# Reading a nanobody interface, mutation by mutation

The starting design is a 122-residue nanobody that rests against a largely helical patch of its target, a cytochrome c-type biogenesis protein from Hyphomonadaceae. All structures and binding effects described here are computed, and none is measured.

Target sequence: MLRTLTLACTALSLTPIAHAEDATEAEITARIEYLSQSMHCPDTDNLPIAECDTSWGELTRTTIDALVRAGNSDADIIGYYQTRYGSEVVPEALAESIAE

Starting nanobody: QVQLQESGGGLVQAGGSLRLSCAASGNIFLLLIMGWYRQAPGKEREFVAGINDDGDTLYADSVKGRFTISRDNAKNTVYLQMNSLKPEDTAVYYCAVGPGLRLGRSGKYDYWGQGTQVTVSS

Structure prediction before any mutation:
């Protein structure tokens, strides 16, 4: 009886089947989340942009969303914010990780 | 939702100059890159010059030193000053703008002008 339940576990392999559009949207959303969590809201105690309730924070999340959807790489987006805001927004470790 | 208005094309003798302009209107929030492309009859469209919102520029080798790209962010306008024009510069010139961060052929230019004809006679 338990041996026939093993065939039901094989059916679970069908659950990861996502349409290319769905997988692409999930990847885009994950990148937006990563960027918003990795960079900081200025004039705060290193609050992530994702949690930044200022007008700047809301605009910045919208801008990151648009930059990702435009096909820009994470390194280019981080570099864009590093050039404009420096270490208040882009932690030094993050800036160093994209230097290569 | 972004409208581009090109101007400045025409007929000019070799060695002459023209200045192209392209004004953007509408939803201009993320016009981070602006550029010029051109297409001659029977050829593929090619990158000419690009400029980002920091003022960094990139030029195709064939126009470097003769063409100058500039932008006026207050007017949302990009310009192409074309000096020392040659018959091989004859093409339809397109302005392009978008939210990409890279210039040149790898840039993401979401909006394109209708094109303006530049003809350089020998």
């Amino acid at each position: 009886m338990l041996r026939t339940l093993t065939l039901a576990c094989t059916a679970l392999s069908l659950t990861p089947i996502a349409h290319a559009e769905d997988a692409t949207e999930a990847e885009i959303t994950a990148r937006i989340e990563y960027l918003s969590q990795s960079m900081h809201c200025p004039d705060t105690d290193n609050l992530p942009i994702a949690e930044c309730d200022t007008s700047w924070g809301e605009l910045t999340r919208t801008t990151i969303d648009a930059l990702v959807r435009a096909g820009n790489s994470d390194a280019d987006i981080i570099g864009y914010y590093q050039t404009r805001y420096g270490s208040e927004v882009v932690p030094e470790a993050l800036a160093e990780s994209i230097a290569e | 939702q972004v409208q581009l208005q090109e101007s400045g094309g025409g007929l000019v003798q070799a060695g002459g100059s023209l200045r192209l302009s392209c004004a953007a209107s509408g939803n201009i929030f993320l016009l981070l890159i602006m550029g010029w492309y051109r297409q001659a009859p029977g050829k593929e469209r090619e990158f000419v010059a690009g400029i980002n919102d920091d003022g960094d520029t990139l030029y195709a080798d064939s126009v470097k030193g003769r063409f100058t790209i500039s932008r006026d962010n207050a007017k949302n306008t990009v310009y192409l000053q074309m000096n020392s024009l040659k018959p091989e510069d004859t093409a339809v010139y397109y302005c392009a703008v978008g939210p990409g961060l890279r210039l040149g052929r790898s840039g993401k230019y979401d909006y394109w002008g209708q094109g303006t004809q530049v003809t350089v006679s020998s």

Residues are numbered sequentially along each chain, not by an antibody scheme. In CDR1, the binder's Phe29 lies against target Leu59, and Leu30 against Ala66. In CDR2, Asp53 and Asp54 form salt bridges with target Arg84.

In CDR3, Pro99 and Lys108 rest on target Ala70, Arg102 pairs with Asp76, and Leu101 nestles among Leu67, Asn72, Asp76, Ile77 and Tyr80. Pro99 and Leu101 also make backbone hydrogen bonds to Asn72, which lies in a target loop. Each round mutates the incumbent, the best design so far.

## Round 1

What does L101G do in CDR3? Predicted binding is sharply reduced, and the starting design stays. Glycine has no side chain to fill the space between target Leu67, Ile77 and Tyr80, and it makes the loop more flexible. The variant has no reliable pose, so lost packing is an inference.

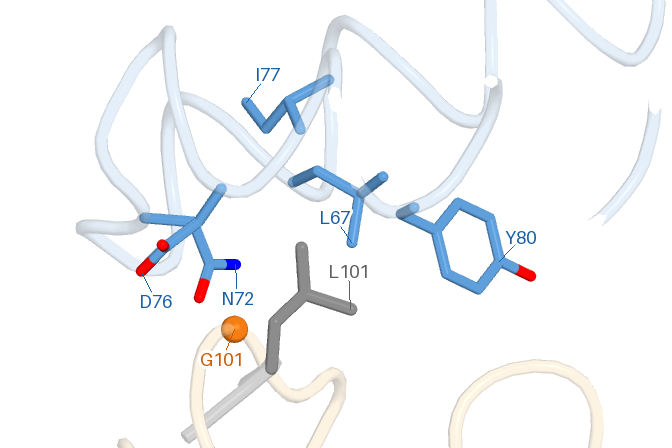
L101G overlaid on the earlier pose near target Leu67, Asn72, Asp76, Ile77 and Tyr80, with the old side chain gray, the new one orange and target residues blue. These views use one predicted model apiece and draw its polar contacts as dashes; the discussion ignores those that don't recur across predictions.

## Round 2

How does F29W fare in CDR1? It ranks worse and is dropped. Phenylalanine lies against target Leu59, while the tryptophan variant cannot be placed with confidence. The larger ring system may fit this helical surface less well.

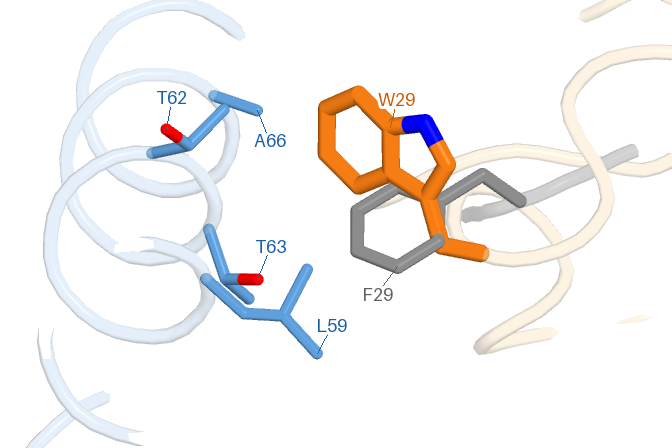
F29W beside target Leu59, Thr62, Thr63 and Ala66.

## Round 3

What follows from D53I in CDR2? The variant is inferior by the score and is set aside. Isoleucine cannot reproduce the aspartate's salt bridge with target Arg84. That loss could matter in this design, although an uncertain pose leaves the cause open.

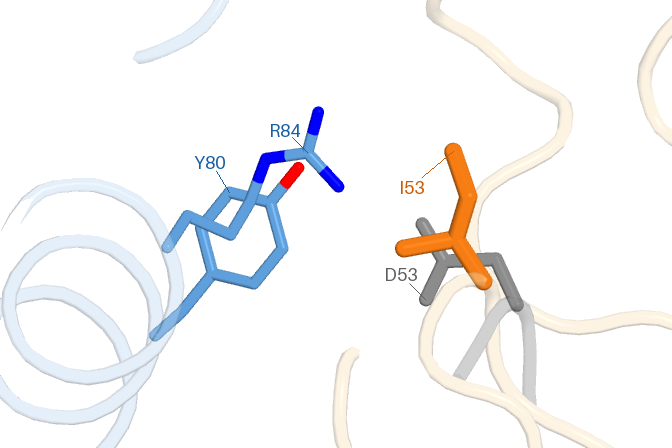
D53I with target Tyr80 and Arg84.

## Round 4

How does F29K+L32R+D53E+R102N compare with the incumbent? It ranks far worse, and none of it is kept. Positive charges replace the binder's Phe29, which meets target Leu59, and Leu32, which grazes Leu67 and Tyr80. Glu53 retains its charge, but Asn102 cannot form a salt bridge with target Asp76. Charge beside nonpolar surface is plausibly costly, yet with no dependable pose the blame cannot be divided.

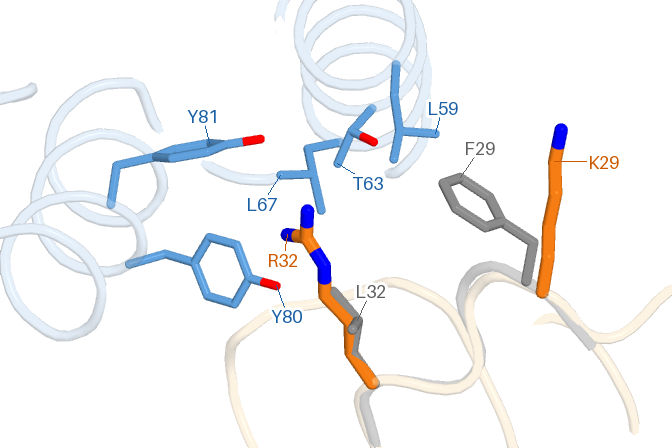
F29K+L32R overlaid on the earlier pose near target Leu59, Thr63, Leu67, Tyr80 and Tyr81.

## Round 5

What is the effect of G104D in CDR3? It is expected to reduce affinity, so glycine stays. The binder's Gly104 has no lasting contact with the target and the variant's placement is unclear, so contacts offer no explanation. The loop may need a backbone shape that glycine adopts more easily.

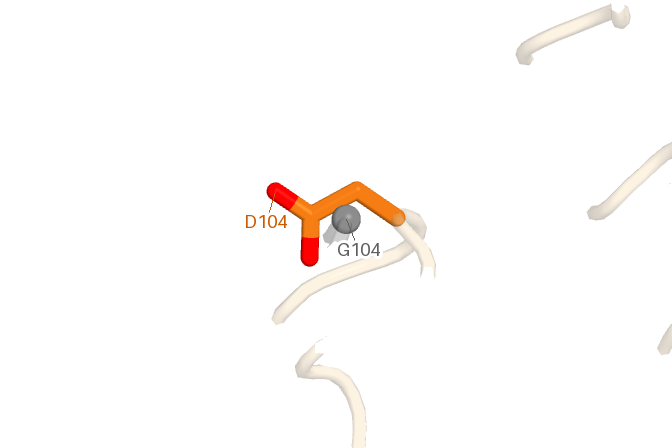
G104D, with no target residue close enough to be drawn.

## Round 6

Where does D53S+P99L+L101S+K108T rank? It comes out far worse and is discarded. The mutations remove the charge that pairs with target Arg84, alter both binder residues resting on Ala70, and shrink Leu101 to a small polar serine. No convincing pose emerges. Round 1 makes position 101 a suspect, but this combination does not isolate it.

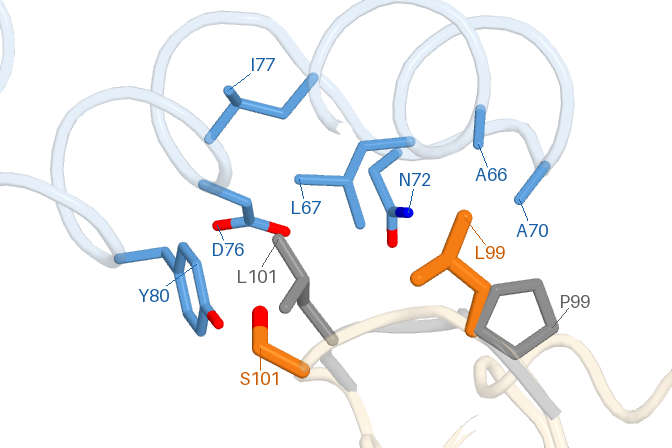
L101S+P99L overlaid on the earlier pose near target Ala66, Leu67, Ala70, Asn72, Asp76, Ile77 and Tyr80.

## Round 7

What happens with F29L+R102S, spanning CDR1 and CDR3? Predicted binding is reduced, and the incumbent holds. Leucine offers target Leu59 less surface than phenylalanine, and serine has no charge to pair with Asp76. Either could contribute, and the pose is too uncertain to say more.

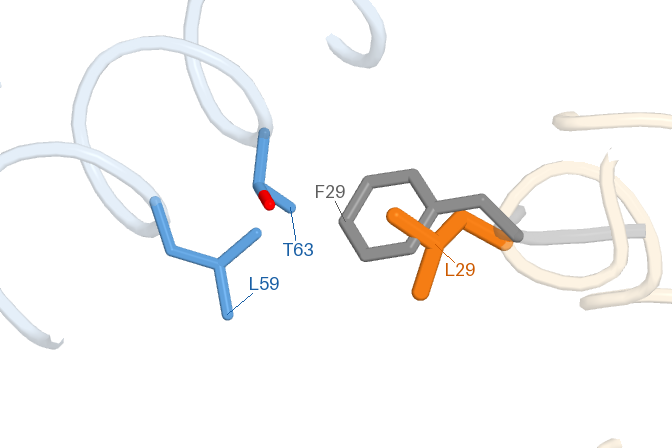
F29L overlaid on the earlier pose near target Leu59 and Thr63.

## Round 8

How does the design respond to G100N in CDR3? It becomes inferior by the score, so the mutation is dropped. The binder's Gly100 only brushes target Asn72, but both its neighbours hydrogen-bond to that residue. Asparagine might crowd this stretch, though there is no trustworthy pose to confirm it.

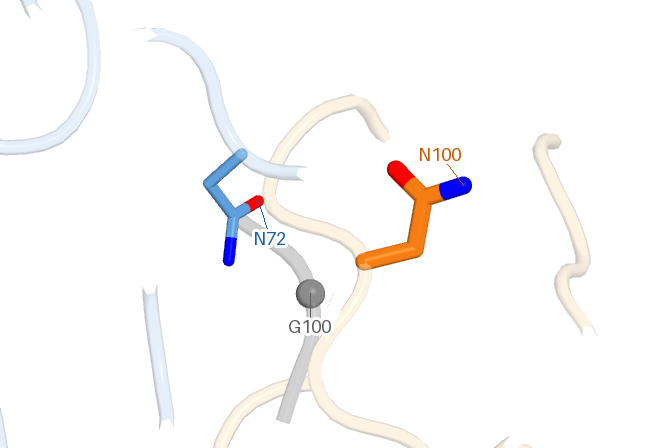
G100N overlaid on the earlier pose near target Asn72.

## Round 9

What comes of F29L+I33A+G104D+R105P? The set ranks worse and is not carried forward. Of the original residues, only Phe29 steadily touches the target, at Leu59, and the variant's position is unresolved. G104D already ranks worse alone, so the separate effects of the other mutations remain unknown.

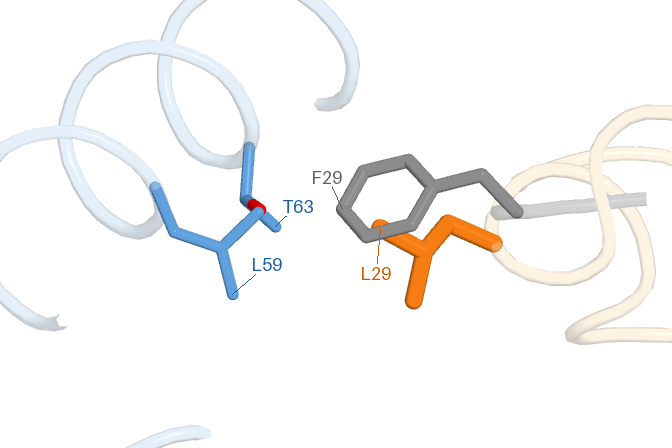
F29L overlaid on the earlier pose near target Leu59 and Thr63.

## Round 10

How does L101M perform in CDR3? It is expected to reduce affinity, though less than glycine does, and leucine stays. Methionine is nonpolar and similar in size, but unbranched and more flexible. No firm pose is found, and the result suggests that the pocket around target Leu67, Ile77 and Tyr80 favors leucine's shape as well as its hydrophobicity.

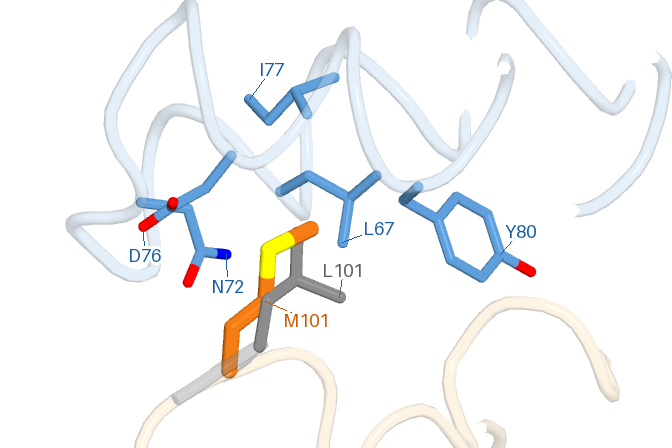
L101M among target Leu67, Asn72, Asp76, Ile77 and Tyr80.

## Round 11

What does F29L+L101S do to the ranking? The pair ranks far worse and is rejected. Both the side chain facing target Leu59 and the one between Leu67, Ile77 and Tyr80 become smaller, and no pose is well supported. The mutations are not separated here, but every variant with glycine or serine at 101 has fallen steeply.

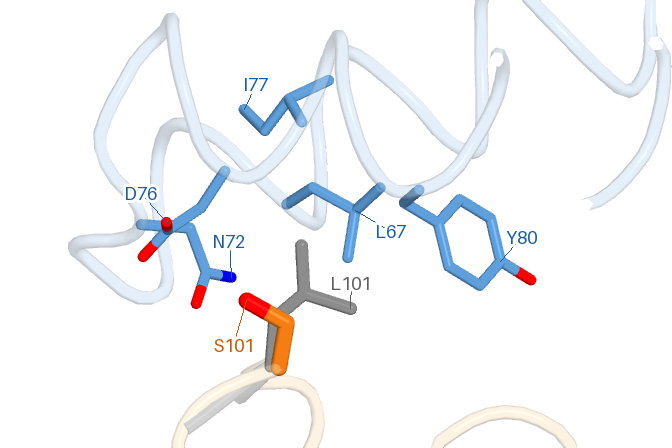
L101S overlaid on the earlier pose near target Leu67, Asn72, Asp76, Ile77 and Tyr80.

## Round 12

How does R102S behave alone? Predicted binding is greatly reduced, so arginine remains. Serine has neither the reach nor the charge for the salt bridge to target Asp76, a likely cause even without a reliable pose. The drop exceeds that of F29L+R102S in round 7, a difference the contacts do not explain.

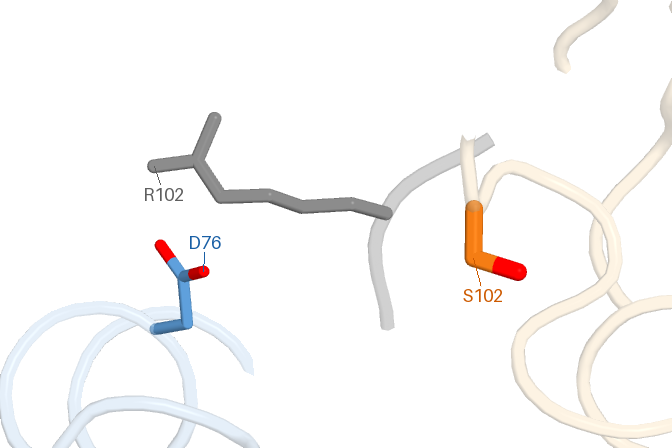
R102S overlaid on the earlier pose near target Asp76.

## Round 13

What does P99A bring to CDR3? It is superior by the score and becomes the incumbent. Alanine gives up proline's packing on target Ala70 but keeps the backbone hydrogen bond to Asn72. In CDR1, Phe29 gains contact with target Thr63 and Ala66, and Leu30 with Leu67. Removing the rigid proline ring may let the binder settle more closely against the helix.

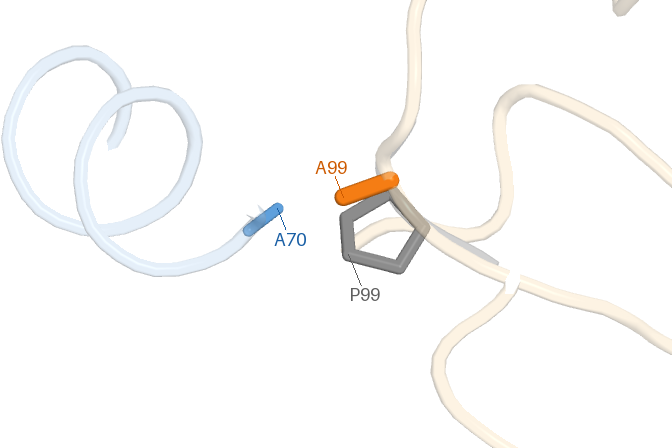
P99A beside target Ala70.

## Round 14

How does L32F+G100S+G107V+D110S measure up? Predicted binding is improved, and the whole set joins P99A in the incumbent. Where Leu32 only grazes target Leu67 and Tyr80, Phe32 presses against both and against Thr63. Ser100, like the glycine, just brushes target Ala70 and Asn72. Val107 remains out of steady contact, and Ser110 loses the aspartate's faint touch on Ala70.

Elsewhere, the binder's Ala99 gains packing on Ala66 and Leu67, while Phe29 leaves Ala66 and Leu30 leaves Leu67. A broad aromatic ring covering nonpolar surface is an attractive explanation, but no variant tests L32F alone.

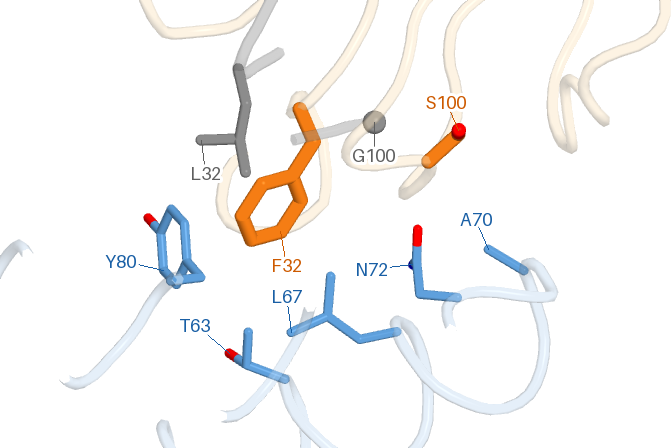
L32F+G100S with target Thr63, Leu67, Ala70, Asn72 and Tyr80.

## Round 15

What results from I28T+D53R, in CDR1 and CDR2? The pair is expected to enhance affinity and enters the incumbent. Neither isoleucine nor threonine at 28 holds a contact with the target. By now the binder's Asp53 only skims target Tyr80 and Arg84, and Arg53 skims Tyr80 alone. Meanwhile, Lys108 gains a hydrogen bond to the backbone of target Arg69.

Contacts at the mutated positions do not explain the gain, and neither mutation can take sole credit. The earlier salt bridge has already faded, which may be why a charge reversal is tolerated here although D53I ranks worse in the starting design.

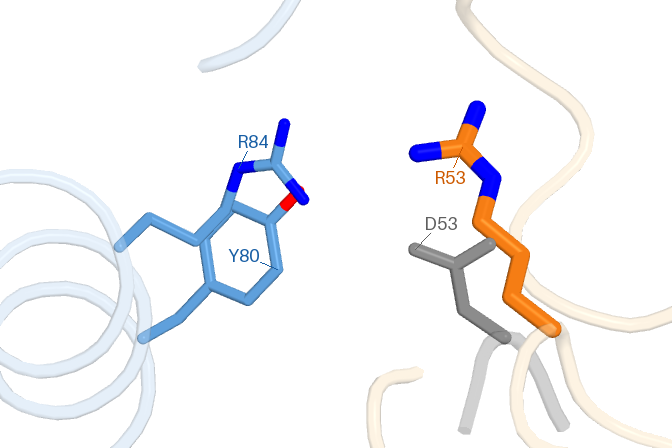
D53R with target Tyr80 and Arg84.

## Round 16

What does L103I change in CDR3? Predicted binding is essentially unchanged, and the incumbent keeps its leucine. Neither side chain makes sustained contact with the target, which fits the small effect of swapping such similar residues.

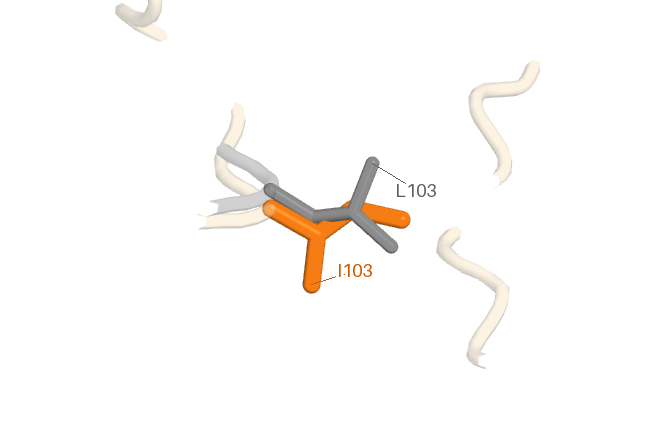
L103I, with no target residue near enough to be drawn.

## The final design and what the target favors

The best design is the one from round 15, carrying I28T+L32F+D53R+P99A+G100S+G107V+D110S. It ranks far better than the start, and its predicted interface is moderately confident.

Final nanobody: QVQLQESGGGLVQAGGSLRLSCAASGNTFLLFIMGWYRQAPGKEREFVAGINRDGDTLYADSVKGRFTISRDNAKNTVYLQMNSLKPEDTAVYYCAVGASLRLGRSVKYSYWGQGTQVTVSS

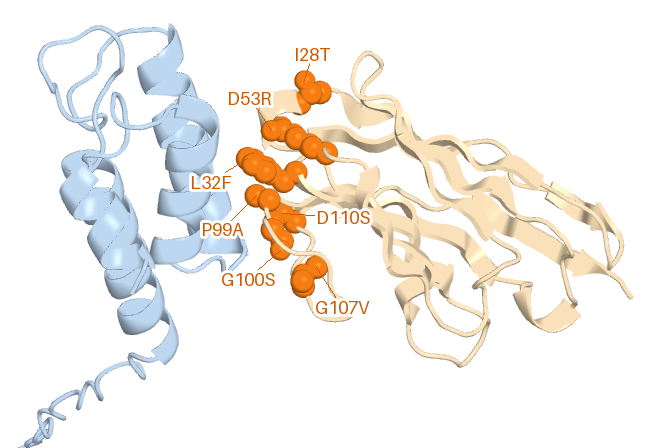
The whole final complex, with the target pale blue, the binder pale orange and side chains that differ from the start as orange spheres.

The predictions favor nonpolar coverage of the target's helical face. The binder's Leu101 is central, filling the site formed by Leu67, Asn72, Asp76, Ile77 and Tyr80. In CDR1, Phe29 covers target Leu59 and Thr62, Leu30 meets Ala66, and Phe32 spans Thr63, Leu67 and Tyr80, though its benefit is seen only in combination. At 99, a small alanine is preferred to proline and lies against target Ala66 and Leu67.

Polar contacts complete the modelled interface. Binder positions 99 and 101 make backbone hydrogen bonds to Asn72, and the long, positive Arg102 pairs with Asp76. Lys108 rests on Ala70 and reaches the backbone of Arg69. The starting salt bridges to Arg84 are not among the final design's main contacts.

The predictions argue against shrinking Leu101 or exchanging it for methionine, removing the charge at 102, and enlarging Phe29 to tryptophan. They also disfavor aspartate at 104 and asparagine at 100, although the smaller serine is accommodated at 100 in the final design.